The target is a bacterial four helix bundle protein.

Target sequence: MYHSFEDLDVWKKACRLATDTYTALKECRDYGLKDQMTRAAVSVASNIAEGAERDSKAEFARFMHIAKGSAAELRTQLYIATRLGVIPAPRAQELVEETKHIAAMLQNLTAKVHVKPKT

Starting antibody Fv, numbered sequentially along each chain: VH: QVQLVQSGAEVKKPGSSVKVSCKASGGSFKRHLYSWVRQAPGQGLEYLGEVLPLYDIINYNKKFKGRVTITADKSTSTAYMELSSLRSEDTAVYYCARGLKQQKKKKKARDYWGQGTMVTVSS VL: DVVMTQSPLSLPVTLGQPASISCRSSQSLLLLPGDIYFNWFQQRPGQSPRRLIYKASNRNSGVPDRFSGSGSGTDFTLKISRVEAEDVGVYYCMQSLESPKTFGQGTKLEIK

The predicted pose of the binder on its target:
């Protein structure tokens, strides 16, 4: 159901992560890194929404795993951005923690869905 | 069409538990969000938590941490709310509600509420 | 928790006259453009609550068009263009952006 993904806390957090990532990179002149990071951030939210629209537990779980992969990609890029001085370290660390929270929420969702009834 | 029918009124002693049921009819049970809200006599509305049965996603109001258990039984299309360690301030009407569903061509949402279950906690 | 503050808490209205209820949230309820997690509920005497307005301005199914909602961000308004006897009850605002979902204190509408 279309309202179900907009009511998911993990989707709301992923949307905030995406907009916060754009804001944190507003002054960034490394356009290649900026493009990769913002794409990864948007993919977290996009994959959550797509999985929820599939009306299948298996597809939902598959897209949650893809979203978790995008969160890990963004987290790596945030560490790189910190080392390069592209994002102030305190702000980058806040975003890193948010990627970890989202990954944990996605892991919990997939664990619940992956448990199959014994036949 | 869609109807949410709750279990009957209960009188409980402090320290005990209560489990309220909410049976849904007329729709795909597992695809809707079921919320629990309470109202103490003469007071406003207070959110307890919710369940989405399709993915077993459950959210709780932290105020009730450890005392509220929300479940759903897909085979009987029934949502449950259990409140433990009851106190006199838990005396309230407990409602279940089905989350919004936007109808395809009409673009208007519809929500459904149970009739309420009075839980009285008396010493 | 997000605090929802309603004004007024008591609203006596002459039958046939307009009524207006305000609600303010302690933080913005806008997530994305057009994505406002704000609702109005009505509870008639002796009845279960029902949702009137979702996403700040959209009427729920079966809600008369004399009810309208407006606002964005933190400040929201419910208007009734012509109050009818059946409109007596308590009106609640509710935010659904942050967990836990929270309600305003309620506004009791009465015919004077």
């Amino acid at each position: 159901m279309y309202h179900s993904f907009e009511d998911l806390d993990v989707w709301k957090k992923a949307c905030r992560l995406a907009t916060d990532t754009y804001t944190a990179l507003k002054e960034c002149r490394d356009y290649g890194l900026k493009d990769q990071m913002t794409r990864a951030a948007v993919s977290v939210a996009s994959n959550i929404a797509e999985g929820a629209e599939r009306d299948s537990k298996a597809e939902f779980a598959r897209f949650m795993h893809i979203a978790k992969g995008s969160a890990a990609e963004l987290r790596t890029q945030l560490y790189i951005a910190t080392r390069l001085g592209v994002i102030p370290a305190p702000r980058a660390q806040e975003l890193v923690e948010e990627t970890k929270h989202i990954a944990a929420m996605l892991q919990n969702l997939t664990a619940k869905v992956h448990v199959k009834p014994k036949t | 069409q869609v109807q949410l029918v709750q279990s009957g009124a209960e009188v409980k002693k402090p320290g005990s538990s209560v489990k309220v049921s909410c049976k849904a009819s007329g729709g795909s049970f597992k695809r809707h969000l079921y919320s629990w809200v309470r109202q103490a006599p003469g007071q406003g509305l207070e959110y307890l938590g919710e369940v989405l049965p399709l993915y077993d996603i459950i959210n709780y109001n932290k105020k009730f941490k450890g005392r509220v258990t929300i479940t759903a039984d897909k085979s009987t299309s029934t949502a449950y709310m259990e409140l433990s360690s009851l106190r006199s301030e838990d005396t309230a009407v407990y409602y279940c509600a089905r989350g919004l569903k936007q109808q395809k061509k009409k673009k208007k949402a519809r929500d459904y509420w149970g009739q309420g279950t009075m839980v009285t906690v008396s010493s | 928790d997000v605090v929802m503050t309603q004004s007024p808490l008591s609203l006596p209205v002459t039958l046939g006259q307009p009524a207006s209820i305000s609600c303010r949230s302690s933080q913005s309820l806008l997530l994305l453009p057009g994505d406002i997690y704000f609702n109005w509920f009505q509870q008639r005497p002796g009845q279960s609550p029902r949702r009137l307005i979702y996403k700040a301005s959209n009427r729920n199914s079966g809600v008369p068009d004399r009810f309208s909602g407006s606002g964005s961000g933190t400040d929201f308004t419910l208007k009734i263009s012509r109050v009818e006897a059946e409109d007596v009850g308590v009106y609640y605002c509710m935010q659904s952006l942050e967990s836990p979902k929270t309600f305003g204190q309620g506004t009791k509408l009465e015919i004077k």

Every structure here is modeled, and every verdict on binding is a prediction drawn from those models, not a measurement.

The first variant combines VH Q102F in CDR-H3 with VL L97W in CDR-L3 and ranks worse than the starting design, which remains the reference. The phenylalanine only grazes the target's N-terminus, as glutamine did. The tryptophan keeps a backbone hydrogen bond to target K12 and lies against K12 and R16, but the salt bridge from VL E98 to R16 disappears. That loss may outweigh the new contacts, though neither edit is tested alone.

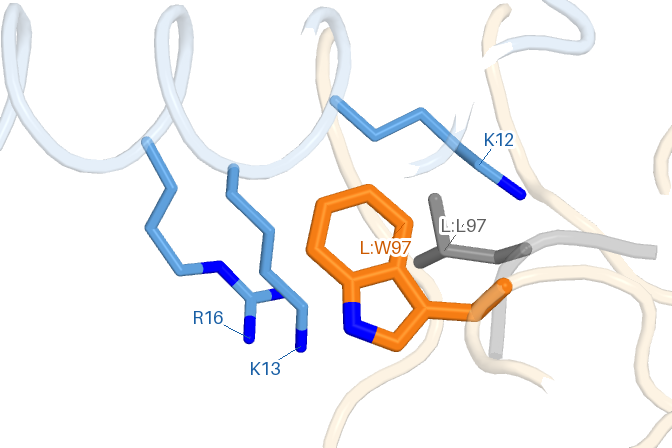
VL L97W, with the old side chain gray, the new one orange, and target K12, K13 and R16 blue. In every panel, a dashed line is a polar contact in that particular model; a bond that most other predictions lack is treated as absent in the text.

VH Q102Y with VL L31Y ranks far worse. The CDR-L1 leucine rests on a target helix at W11, K12 and C15, whereas the variant cannot be placed reliably on the target. Tyrosine may be too bulky there, but the VH edit could share responsibility.

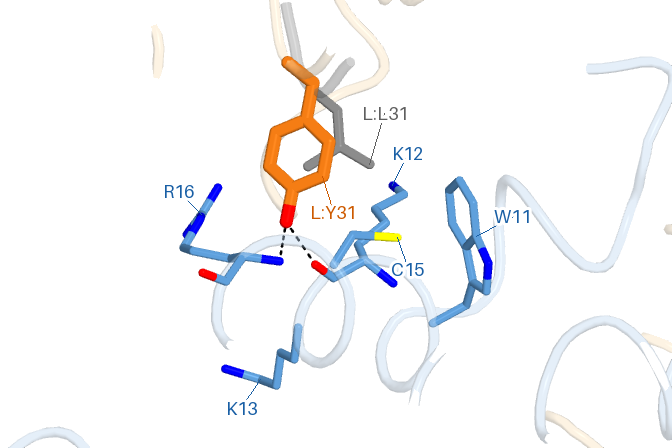
VL L31Y beside target W11, K12, C15 and R16.

VH L54Q, in CDR-H2, leaves the ranking about level. Leucine brushes target K57, and glutamine brushes R54 and D55 as well. Such glancing contact seems to tolerate either polarity, and the edit is not kept.

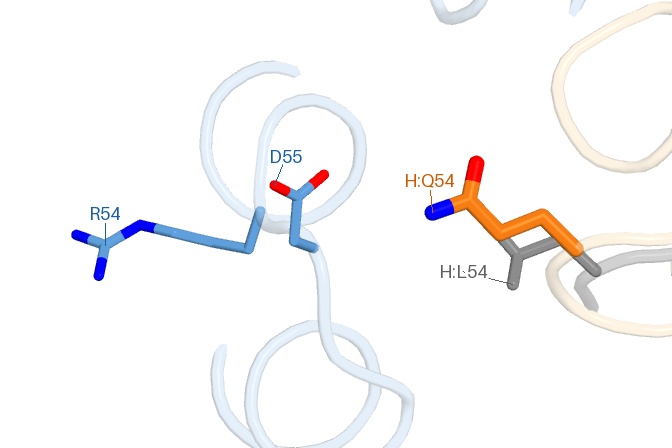
VH L54Q near target R54 and D55.

Together, VH L33N and VH Y55F rank better and become the reference. In CDR-H1, residue 33 gives up a faint contact with target D7. In CDR-H2, the ring loses its hydrogen bond to the backbone of target A52 and packs against A52 and S56 in addition to F60. VH D56 settles against target K57, while framework residue VH K74 no longer sits near that like charge. Better electrostatics may contribute, but the credit cannot be divided between the edits.

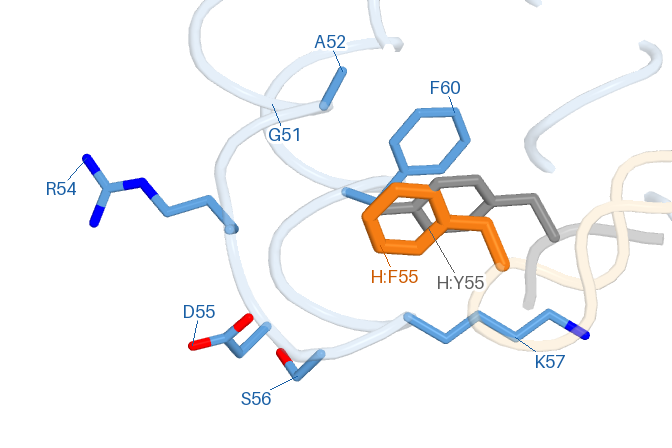
VH Y55F among target A52, S56, K57 and F60.

VL Y37I, in CDR-L1, makes binding less likely, by the model. Tyrosine hydrogen-bonds to the backbone of target E6 and leans on K12; the shorter isoleucine holds no lasting contact. The pose shifts, and VL L97 loses its backbone bond to target K12, suggesting that the tyrosine helps orient the antibody.

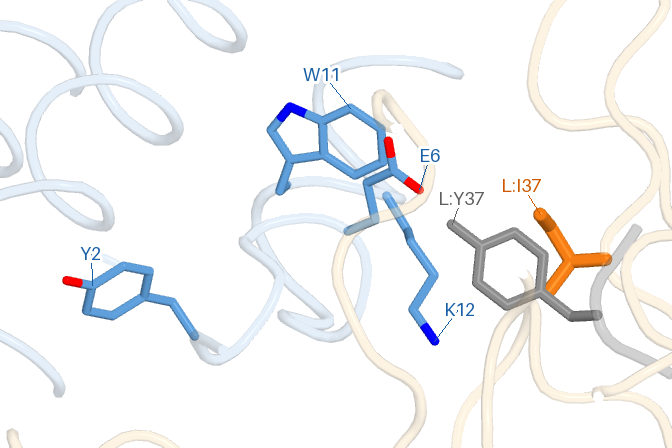
VL Y37I with target Y2, E6, W11 and K12.

Pairing VH F55Y with VH I58T gives a worse rank. The restored hydroxyl bonds to the backbone of target R54, and threonine bonds to target K112, which isoleucine scarcely reached. However, VH D56 stops packing against target K57, and VH K74 again approaches that lysine. Added hydrogen bonds need not pay, since polar groups must give up water to form them.

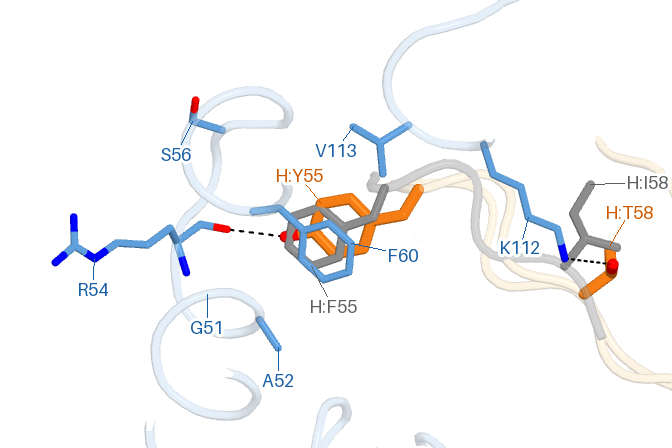
VH F55Y and VH I58T with target A52, R54, F60 and K112.

The variant carrying VH I58F and VL L31I also falls below the reference. The phenylalanine finds no stable partner. At VL 31, leucine spans target W11, K12, C15 and R16, but isoleucine retains only K12, and neighboring VL L32 lets go of target C15. This thinner packing is a plausible cause.

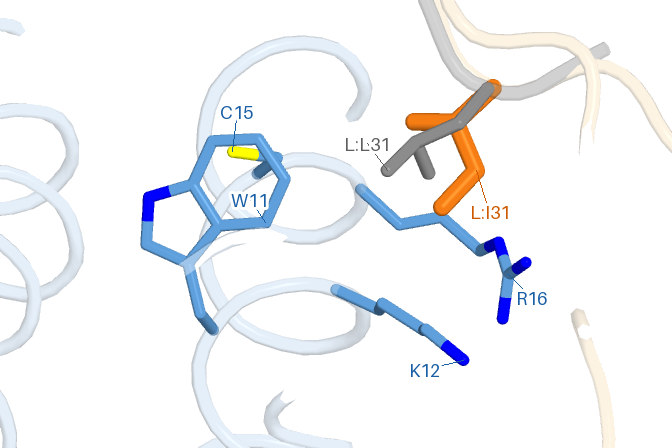
VL L31I against target W11, K12, C15 and R16.

With VH D56T and VL L31D, the model finds binding far less likely. The first edit removes the charge that pairs with target K57, and the second puts a carboxylate where leucine covered the helix. No dependable pose emerges, and either change could be responsible.

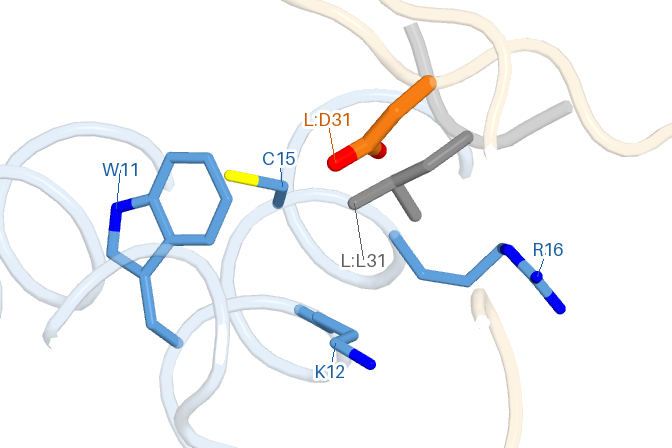
VL L31D facing target W11, K12, C15 and R16.

VL S96T, in CDR-L3, ranks about the same and is not carried forward. Both residues bond to target K12 through their backbone, which probably explains why an extra methyl matters little.

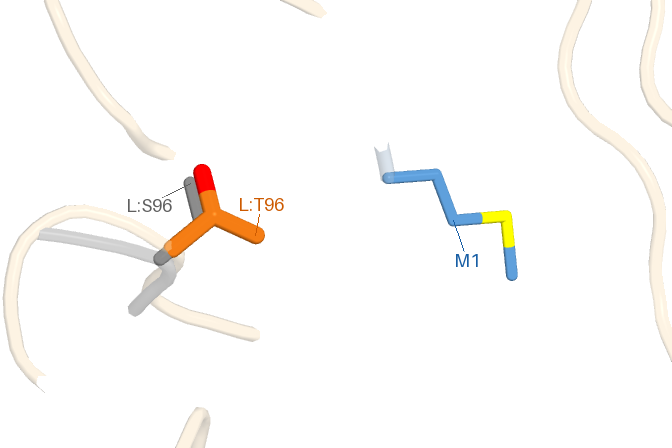
VL S96T near target M1.

VL D35L ranks better and becomes the new reference. Aspartate at this CDR-L1 position sits close to target E6, another negative charge, whereas leucine packs against target W11. The gain probably comes from replacing a repulsion with a hydrophobic contact.

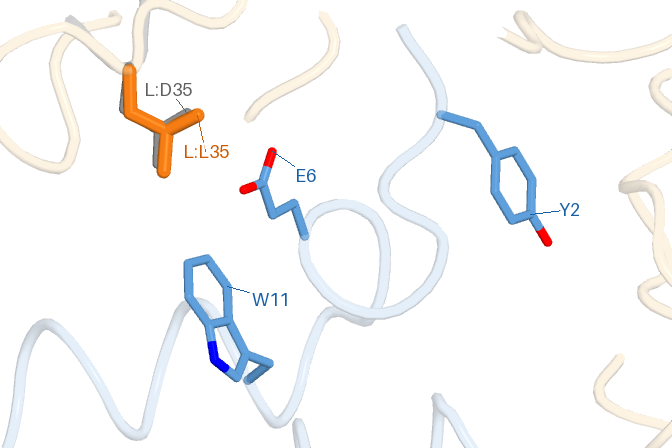
VL D35L with target Y2, E6 and W11.

On its own, VL L31I ranks worse. Contacts with target W11 and R16 vanish, leaving K12, and VL L32 again loses target C15. Because the two side chains are isomers, shape is the likely explanation: isoleucine branches nearer the backbone and seems unable to spread across this helix.

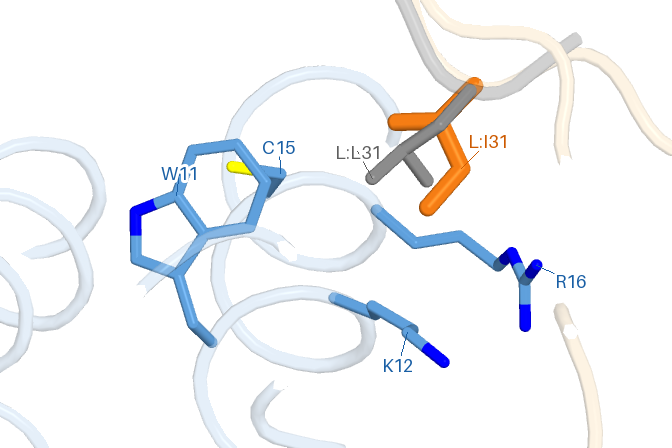
VL L31I beside target W11, K12, C15 and R16.

Made alone, VH F55Y has no clear effect on rank, so phenylalanine stays. Tyrosine exchanges packing against target A52 for contact with K57 and a hydrogen bond to the R54 backbone. Both rings meet target F60, and the hydroxyl appears optional in this background.

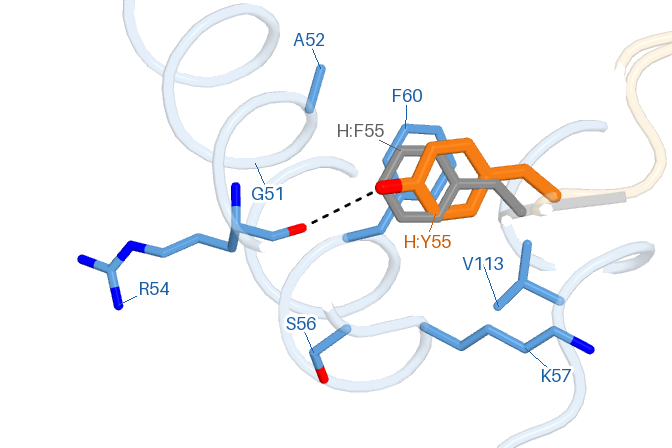
VH F55Y among target A52, R54, K57 and F60.

The model rates VH I57F, in CDR-H2, less likely to bind. Isoleucine fits against target F60 and L109; phenylalanine keeps both and adds L8 and V113. The contacts do not explain the decline, although the larger ring may crowd the site.

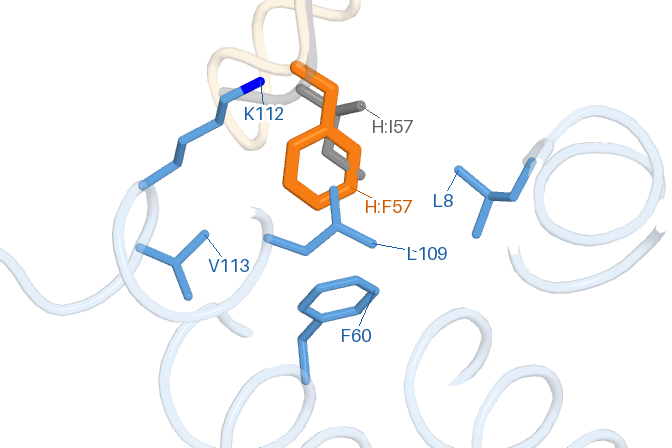
VH I57F with target L8, F60, L109 and V113.

A worse rank follows VL Y37F. The ring still leans on target K12 and now meets Y2, but its hydrogen bond to the E6 backbone is gone. Since isoleucine also lacks that bond, this hydroxyl appears to matter in a way that the one at VH 55 does not.

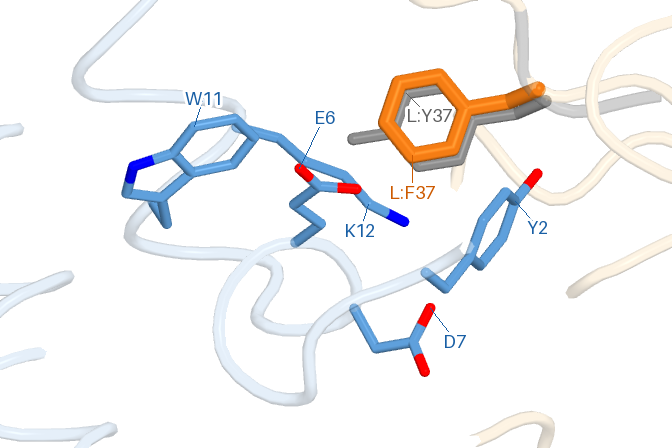
VL Y37F near target Y2, E6 and K12.

VH L54M combined with VH K101G ranks better and takes over as the reference. Methionine lies against target D55, as leucine does in the preceding reference. In CDR-H3, glycine surrenders the lysine's packing against target Y2, while VH Q102 gains a backbone-to-backbone hydrogen bond with Y2 and VH F55 reaches target H3. Glycine's flexibility may help the loop meet the target's N-terminus, but neither edit is isolated.

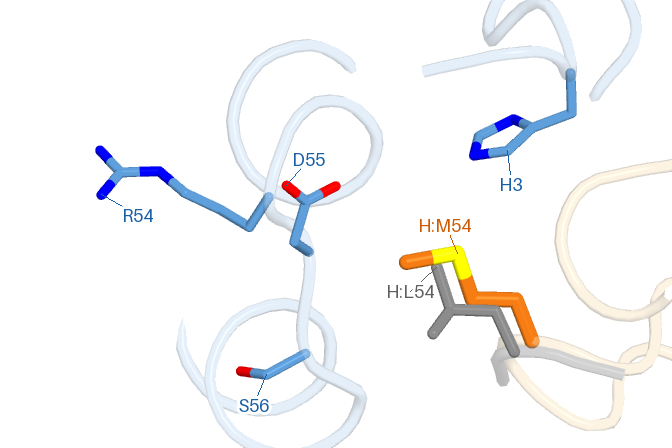
VH L54M with target H3, R54, D55 and S56.

The reversion VH N33L ranks about even, and asparagine is retained. Leucine packs against target H3, where asparagine had no persistent contact, and VH R31 gains a backbone bond with target Y2. Meanwhile VH Q102 loses its own bond to Y2, and VH F55 trades target H3 for M1. These exchanges seem to cancel.

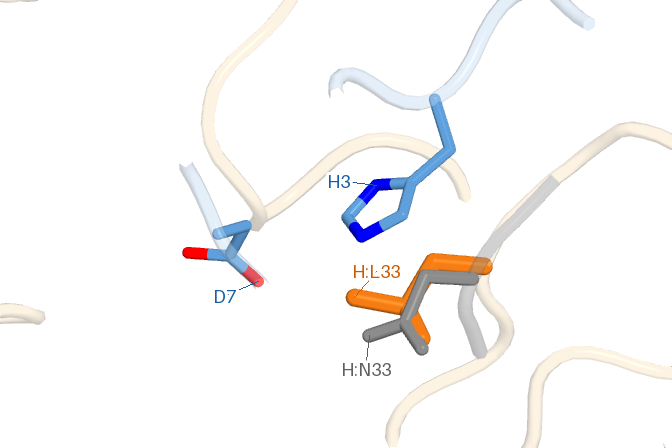
VH N33L near target H3 and D7.

The best design overall carries VH L33N, L54M, Y55F and K101G together with VL D35L. It ranks far better than the start, and its interface is predicted with confidence.

Final sequence: VH: QVQLVQSGAEVKKPGSSVKVSCKASGGSFKRHNYSWVRQAPGQGLEYLGEVLPMFDIINYNKKFKGRVTITADKSTSTAYMELSSLRSEDTAVYYCARGLGQQKKKKKARDYWGQGTMVTVSS VL: DVVMTQSPLSLPVTLGQPASISCRSSQSLLLLPGLIYFNWFQQRPGQSPRRLIYKASNRNSGVPDRFSGSGSGTDFTLKISRVEAEDVGVYYCMQSLESPKTFGQGTKLEIK

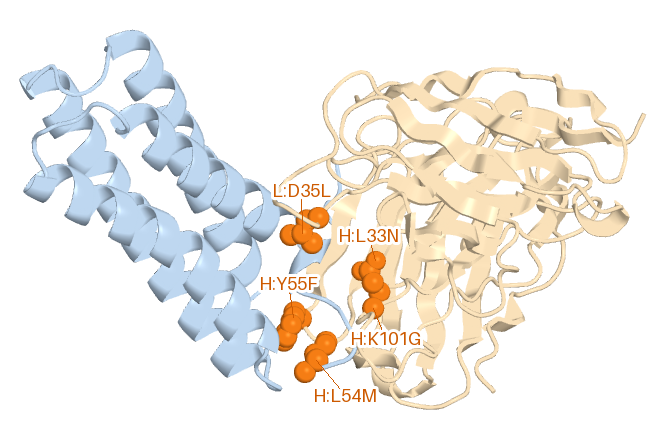
The final complex, with the target pale blue, the binder pale orange, and side chains that differ from the start as orange spheres.

Along the target helix from E6 to R16, the predictions favor well-shaped hydrophobic contact from CDR-L1: leucine at VL 31, supported by VL L32, leucine at VL 35, and tyrosine with its hydroxyl at VL 37. Around these, VL K55 pairs with target E6, and the backbones of VL 96 and 97 hold target K12.

At target F60 and L109, they favor isoleucine at VH 57 beside either phenylalanine or tyrosine at VH 55, with VH R31 and VH D56 supplying countercharges to target D55 and K57, respectively. Methionine at VH 54 and glycine at VH 101 are favored as a pair, in a model where CDR-H1 and CDR-H3 bond to the target's N-terminal backbone.

The predictions argue against a negative charge at VL 35, removal of the VL 37 hydroxyl, phenylalanine at VH 57 and isoleucine at VL 31. Paired edits also cast doubt on tyrosine or aspartate at VL 31 and tryptophan at VL 97.